Client: The target is a bacterial restriction endonuclease type IV Mrr domain-containing protein.

Target sequence: MNDTSLKHGKRIEENIVSSLRLAGFYLRTGGDLDHNHKIDFAIHINKQLVGVQCSLKKNAVKARAAKICALDVVPRFIYLHVGVGFFTDYKKEYGSELYRIFNWIIGKYSRHQALMLSICRRGLRVDVI

Starting minibinder: MKRIREFTADVIEESSGRALVQPLTSPDERPTEEELRILSFVAARAFGGAMSDYRIETEVDENNRIRIRLYR

Folding the sequences together gives this model.
């Protein structure tokens, strides 16, 4: 992983967080969640705390590792794979619509604690981790 | 990992707008209004804009294929 890829990934994470905060959602970030549990941010959806880890790459091995770490401290986990171009800036609308997607997936697939959500030019995919 | 939902499409540019055509992973199941809104957001972002930047038309045909057209 090169330095440019790490910077791009961090910028995308920041734009997602900023968009959600602009839309009015409270997010838990940083600290123990980040360092020990592979959670970029956590957010309440339907009275459940949901941990989210953002990635520019779809990686089943990383997703399984992140699931194990995250489920120590949150009951639900989303590994969010975001395609190129989707969060290169931030806006209130992006936060509102991403929250709708989180709400949809958490509600529709409530029997599964950990899900991968992939959003890219080719569409949207959901996998069980 | 197990795939449990998928909306995939090739982008088709039409003469008066751009389109995202999306076959359903389960052709027996019509998409819900919430799913159509989610796909409209994905389509707008795929073309570099917010949903509010486009007039968006959605169609679901007899075979449960989804077509989303974006006009600017």
């Amino acid at each position: 992983m090169n330095d440019t890829s790490l910077k791009h990934g961090k910028r995308i994470e920041e734009n997602i967080v900023s968009s959600l905060r602009l839309a009015g959602f409270y997010l838990r970030t940083g600290g123990d969640l980040d360092h020990n549990h592979k959670i970029d941010f956590a957010i309440h959806i339907n009275k459940q705390l949901v941990g989210v880890q953002c990635s520019l790459k779809k990686n089943a091995v990383k997703a399984r590792a992140a699931k194990i770490c995250a489920l120590d401290v949150v009951p639900r986990f989303i590994y969010l794979h975001v395609g190129v171009g989707f969060f290169t800036d931030y806006k209130k609308e992006y936060g509102s619509e991403l929250y709708r997607i989180f709400n949809w997936i958490i509600g529709k697939y409530s029997r599964h604690q950990a899900l991968m959500l992939s959003i890219c030019r080719r569409g949207l995919r959901v996998d069980v981790i | 990992m197990k795939r449990i939902r998928e909306f995939t499409a090739d982008v088709i540019e039409e003469s008066s707008g751009r389109a995202l055509v999306q076959p359903l992973t389960s052709p027996d199941e019509r998409p819900t209004e919430e799913e159509l809104r989610i796909l409209s957001f994905v389509a707008a972002r795929a073309f570099g804009g917010a949903m509010s930047d486009y007039r968006i038309e959605t169609e679901v045909d007899e075979n449960n294929r989804i077509r989303i057209r974006l006009y600017r």

Consultant: All the structures and binding effects we discuss come from computation, not measurement.

Client: What does the first trial, F7W/R37I/I38P/S52T, do?

Consultant: Computed binding falls far below that of the starting design, our reference. The binder's Trp7 keeps a backbone hydrogen bond to target Leu124 but loses Phe7's packing against Trp104 and Leu124. Ile37 gives up a salt bridge to target Glu97, and Thr52 loses hydrogen bonding to target Glu93. Pro38 still touches the target, though proline may disturb its helix. No single change can be blamed.

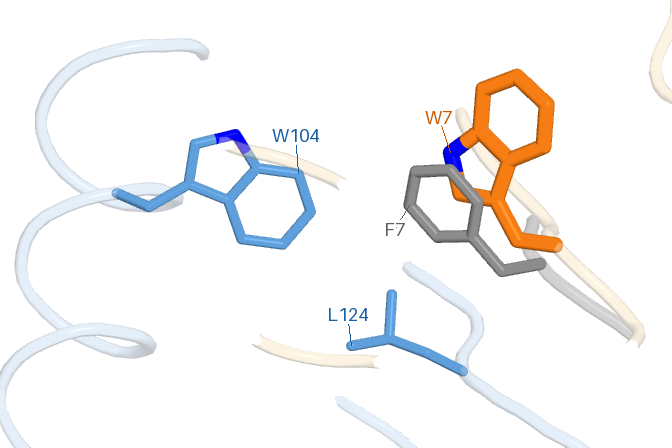
F7W beside target Trp104 and Leu124, with the old side chain gray, the new one orange and target residues blue. Only one of the repeated predictions is pictured each time, with dashes for its possible hydrogen bonds; the text follows the consensus of the predictions, so the two can differ.

Client: What about E34G/F41R?

Consultant: It underperforms badly in silico, with no reliable placement on the target. In the reference helix, Glu34 pairs with target Arg100, while Phe41 rests against target Tyr94, Glu97 and Ile101. Glycine may loosen the helix, and arginine may suit that partly nonpolar patch poorly.

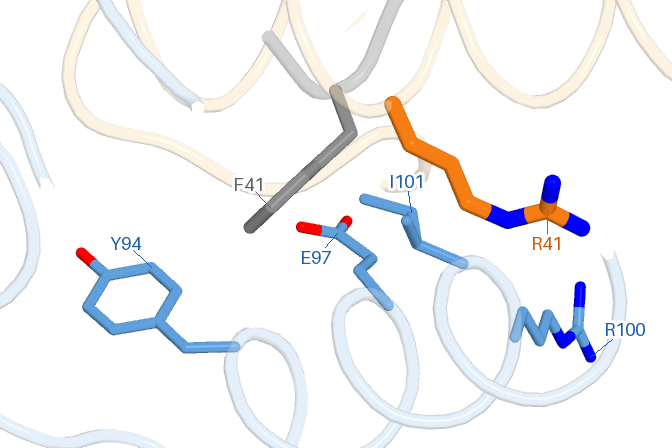
F41R with target Tyr94, Glu97, Arg100 and Ile101.

Client: How does K2E/S16T/R18E/Q22M fare?

Consultant: It scores below the reference. Binder Glu2 keeps the backbone bond to target Val128, and Thr16 stays off the interface. On the second strand, Glu18 gains a salt bridge to target Arg121 and Met22 reaches target Trp104. Losses elsewhere, including binder Arg45's salt bridge to target Asp89, may outweigh these gains.

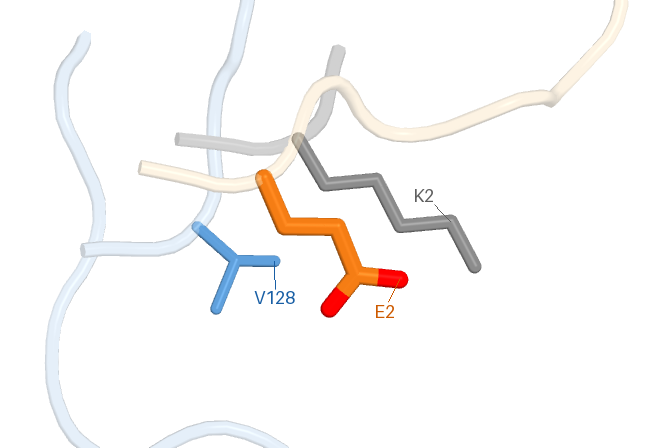
K2E beside target Val128.

Client: And I4S/D53N?

Consultant: Computed binding goes down. Ile4, on the binder's first strand, nestles against target Tyr109, Val126 and Val128. Serine hydrogen bonds to the Val126 backbone but loses that packing, and binder Lys2 loses its backbone bond to target Val128. Loop position 53 only grazes the target either way, so I suspect the serine.

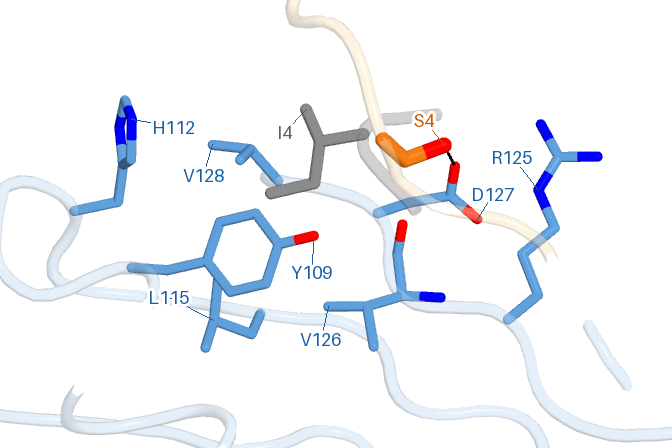
I4S among target residues including Tyr109, Val126 and Val128.

Client: What happens with I4A/A46E?

Consultant: The calculation disfavors it. Binder Ala4 still touches target Tyr109 and Val126 but no longer reaches Val128. In the helix, Glu46 trades a backbone hydrogen bond to target Arg121 for a salt bridge. Together with the serine result, this suggests position 4 needs nonpolar bulk, although neither trial isolates it.

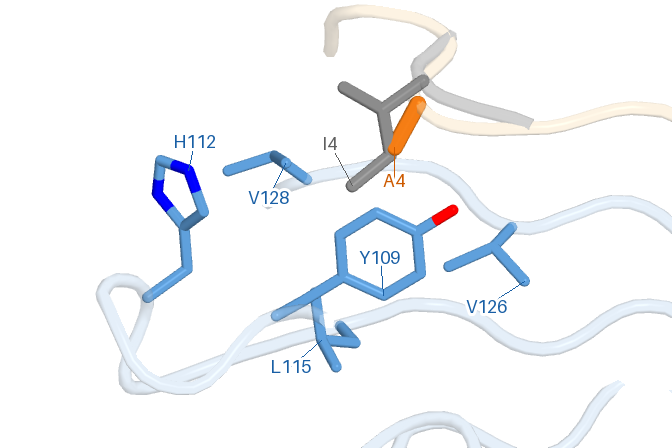
I4A with target residues including Tyr109, Val126 and Val128.

Client: How about R5I/E35K/R37Y/I38Y?

Consultant: This variant is less likely to bind, by the model. On the binder's strand, Ile5 loses contact with target Trp104. In the helix, both tyrosines lie against target Ile101 and Trp104, but Lys35 loses Glu35's contact with Trp104 and its salt bridge to target Lys108. That charge reversal is one plausible cost.

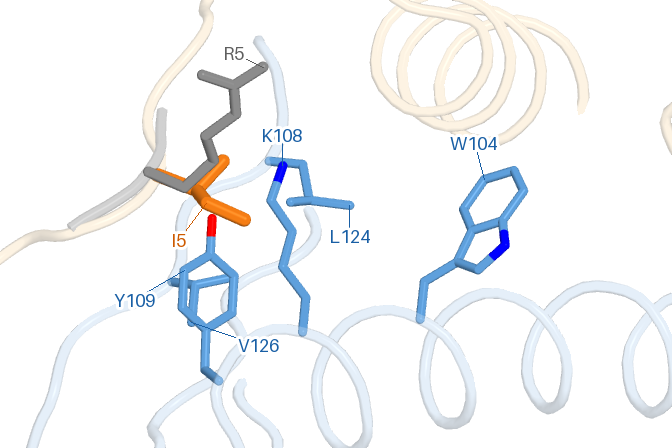
R5I with target Trp104, Lys108, Tyr109, Leu124 and Val126.

Client: What comes of M1W/K2H/R5F/R37A?

Consultant: It scores far below the reference. Binder Trp1 spreads over more target surface, His2 adds packing against target Val128, and Phe5 exchanges target Tyr109 for Leu124. Meanwhile, Ala37 nearly loses touch with target Arg100, and binder Phe41, Arg45 and Met51 shed contacts. Poorer contact around the helix may matter more than the added bulk near the terminus.

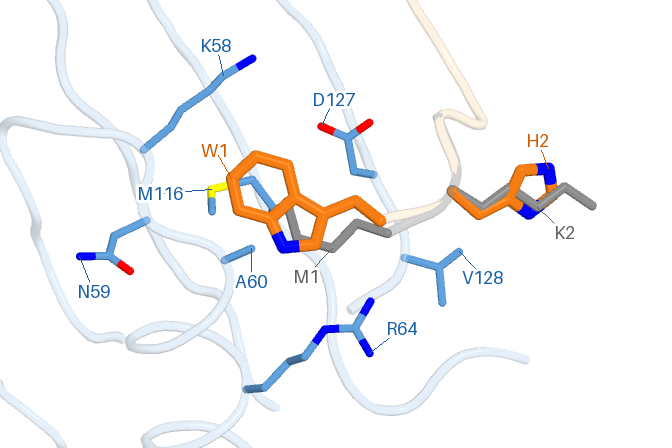
M1W/K2H with target residues including Ala60, Met116, Asp127 and Val128.

Client: And R5E/F7Y?

Consultant: Computed binding is about level, so the reference stays. Binder Glu5 keeps its packing and adds a salt bridge to target Lys108 and a hydrogen bond to Tyr109. Tyr7 still meets target Trp104 but loses packing against Leu124. The backbone bonds at both positions survive, and the side-chain effects may cancel or simply be small.

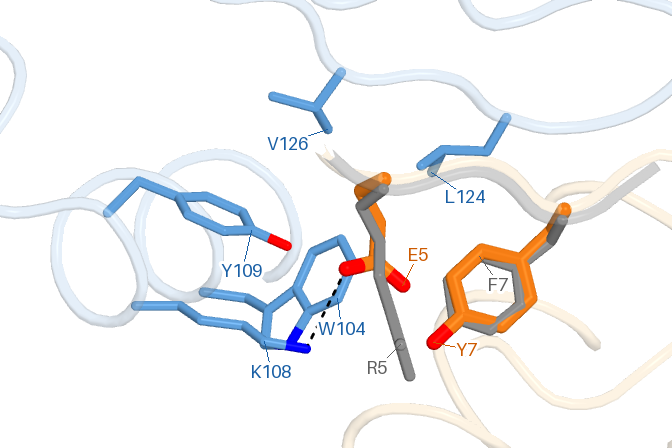
R5E/F7Y with target Trp104, Lys108, Tyr109, Leu124 and Val126.

Client: What does F7Y/T8I/A46V/D53V give?

Consultant: A steep drop in computed binding, and no dependable complex to inspect. Tyr7 is tolerated alongside Glu5, and binder positions 8 and 53 only skim the target in the reference. Ala46 sits against target Arg121, where a branched valine might crowd the contact or strain the helix, but that is conjecture.

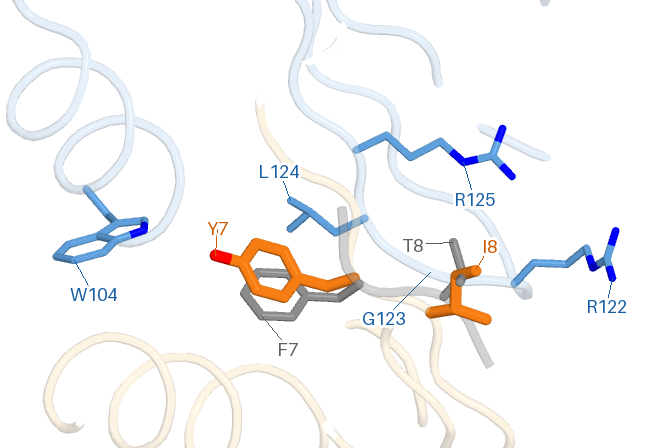
F7Y/T8I with target Trp104 and Arg122 through Arg125.

Client: How does E34W/I38R compare?

Consultant: It is strongly disfavored by the calculation, and its position on the target is uncertain. The reference's Ile38 lies against target Ile101 and Trp104, a hydrophobic surface where burying arginine would probably be costly. Binder Trp34 also cannot replace Glu34's salt bridge to target Arg100.

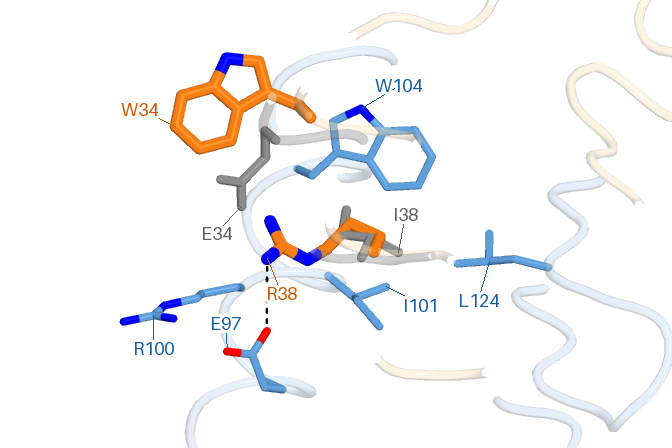
E34W/I38R with target Glu97, Arg100, Ile101, Trp104 and Leu124.

Client: What about A46Q/M51N?

Consultant: The model finds it much less likely to bind and settles on no clear arrangement. Binder Ala46 normally meets target Arg121, while Met51, in the following loop, leans on target Glu97 and bonds through its backbone to Glu93. Glutamine may be too large for the former site, or asparagine too short and polar for the latter.

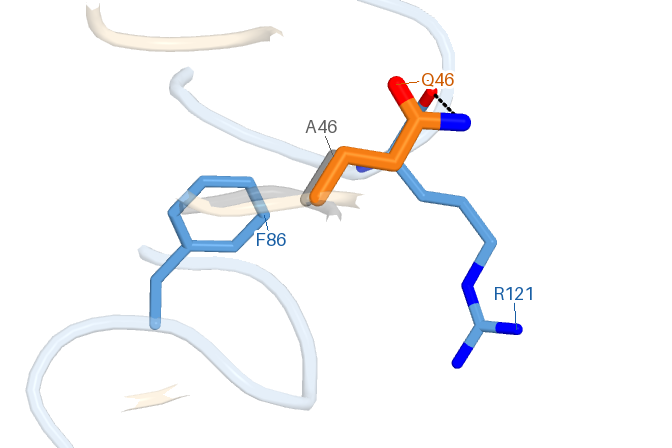
A46Q beside target Phe86 and Arg121.

Client: And M1E/E35D?

Consultant: It underperforms the reference in silico. Binder Glu1 abandons the nonpolar patch that Met1 covers, formed by target Ala60, Met116, Val128 and Ile129. Asp35 keeps its negative charge yet loses the salt bridge to target Lys108 and most contact with Trp104, suggesting that reach matters there too.

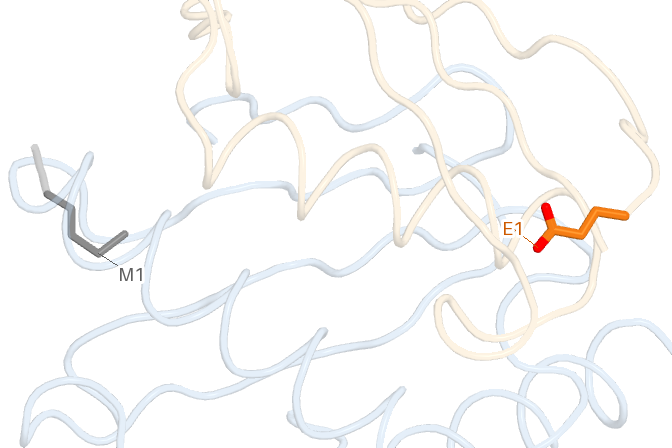
M1E, with the old binder laid onto the new pose and no target residue near enough to draw.

Client: Where does T8I/A9E/L20K/E34D land?

Consultant: Far below the reference in computed binding, without a trustworthy structure. Binder Ala9 normally makes a backbone bond to target Arg122, and glutamate may not fit there. Asp34 may be too short to reach target Arg100. Positions 8 and 20 have little or no target contact in the reference, though Lys20 could disturb the binder's own fold.

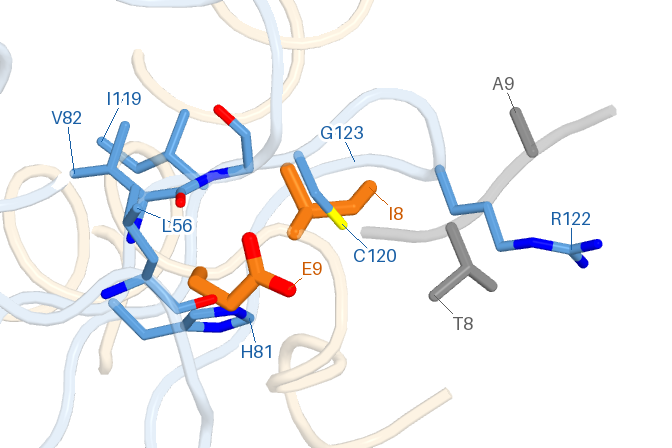
T8I/A9E, with the variant laid onto the earlier design's pose, near target residues including Ile119, Cys120, Arg122 and Gly123.

Client: What is the effect of E34T/M51Q?

Consultant: Computed binding declines. Binder Thr34 still touches target Trp104 but cannot form the salt bridge to Arg100. Gln51 keeps the backbone bond to target Glu93 while losing methionine's packing against Glu97. Either loss could contribute.

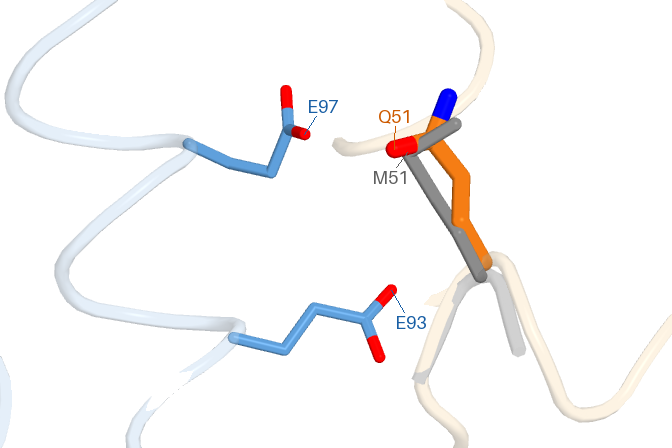
M51Q beside target Glu93 and Glu97.

Client: How about F7Q/T8V/R37A/A50F?

Consultant: It underperforms by a wide margin in silico, and its contacts cannot be read reliably. The binder loses the Phe7 ring that meets target Trp104 and Leu124, and most of the side chain facing target Arg100. Phe50 also adds bulk to a loop near target Glu93 and Tyr94. The cause remains unresolved.

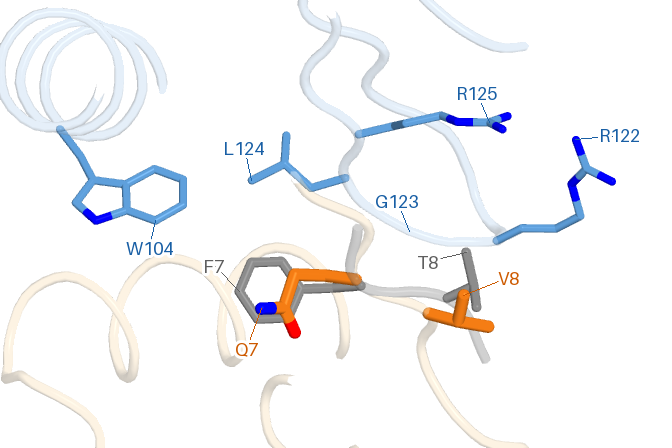
F7Q/T8V with target Trp104 and Arg122 through Arg125.

Client: And K2E/T8K/R37V/A50P?

Consultant: It outperforms the reference in silico and replaces it, so all four changes carry forward. Where binder Ala50 only brushes the surface, Pro50 rests against target Glu93 and Tyr94, and its ring may stiffen the loop. Val37 still touches target Arg100, giving up the Glu97 salt bridge but removing a positive charge beside that arginine. Glu2 keeps its backbone bond, and Lys8 stays peripheral. Positions 37 and 50 offer plausible explanations, but neither is isolated.

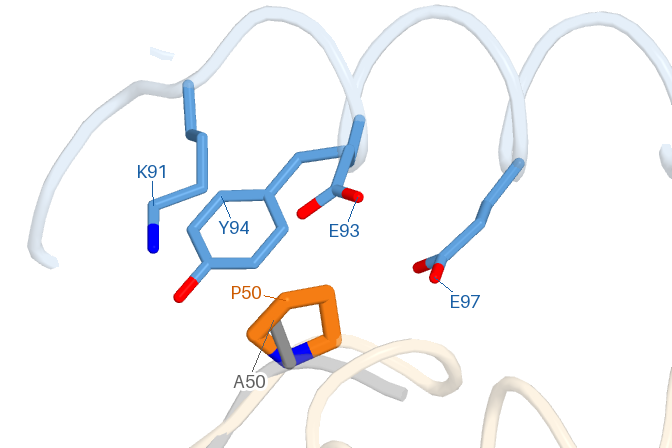
A50P with target Lys91, Glu93, Tyr94 and Glu97.

Client: What does F7Y/G49Y do on that background?

Consultant: It scores far below the new reference. Binder Tyr7 keeps its backbone bond but loses packing against target Trp104 and Leu124, while Tyr49 only skims target Tyr94, as glycine does. Since Tyr7 is tolerated in the earlier R5E/F7Y trial, the loop may need glycine's flexibility, though the backgrounds differ.

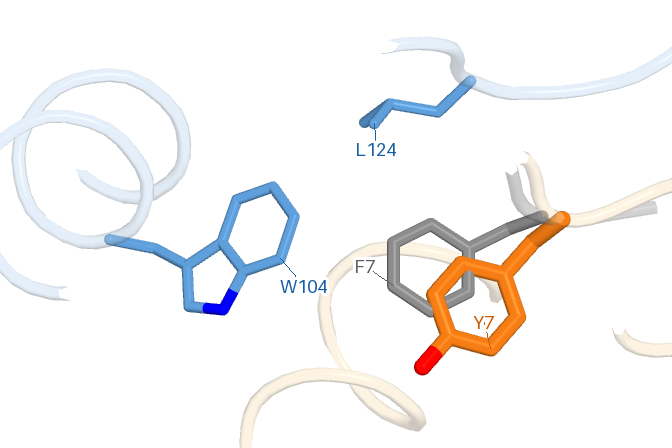
F7Y beside target Trp104 and Leu124.

Client: What about R18E/P23E?

Consultant: Computed binding goes up, making this the reference. Both positions lie on the binder's second strand, with no lasting target contact before or after. Elsewhere, binder Ala9 regains its backbone bond to target Arg122, while Phe7, Leu20 and Gln22 lose some packing. The contacts don't clearly explain the gain; replacing proline may help the strand form.

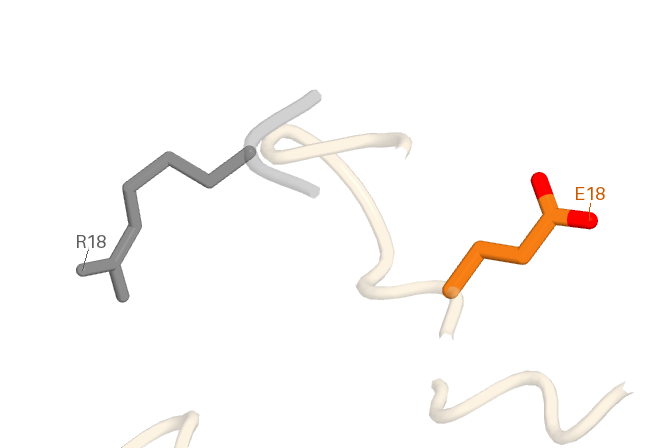
R18E, with the old binder laid onto the new pose and no target residue close enough to show.

Client: Which design is best overall?

Consultant: The one carrying K2E/T8K/R18E/P23E/R37V/A50P. It scores far above the start, with a confidently predicted interface.

Final sequence: MERIREFKADVIEESSGEALVQELTSPDERPTEEELVILSFVAARAFGGPMSDYRIETEVDENNRIRIRLYR

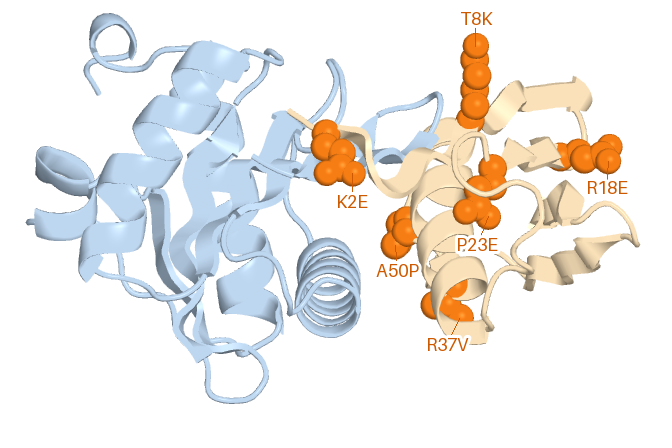
The whole final complex, with the target pale blue, the binder pale orange and side chains that differ from the start as orange spheres.

Client: So what does this target want from a binder?

Consultant: The predictions favor a strand whose backbone pairs with target Arg122, Leu124, Val126 and Val128, supported by sizeable nonpolar side chains at binder positions 1 and 4. Beside it, the binder's helix sets hydrophobic Ile38, Phe41 and Val42 against the surface formed by target Ile101, Trp104 and Ile119. Binder Glu34 and Glu35 have the charge and length to pair with target Arg100 and Lys108, and Arg45 pairs with target Glu97. The best design also places uncharged Val37 by target Arg100, small Ala46 by target Arg121, and Pro50 against target Glu93 and Tyr94.

Because every trial combines changes, the cautions are inferences. The predictions favor keeping Gly49 and Met51, and they argue against shrinking Ile4, enlarging Ala46, shortening or reversing the acidic side chains at 34 and 35, putting proline inside the helix, or placing charged side chains at binder positions 1, 38 and 41.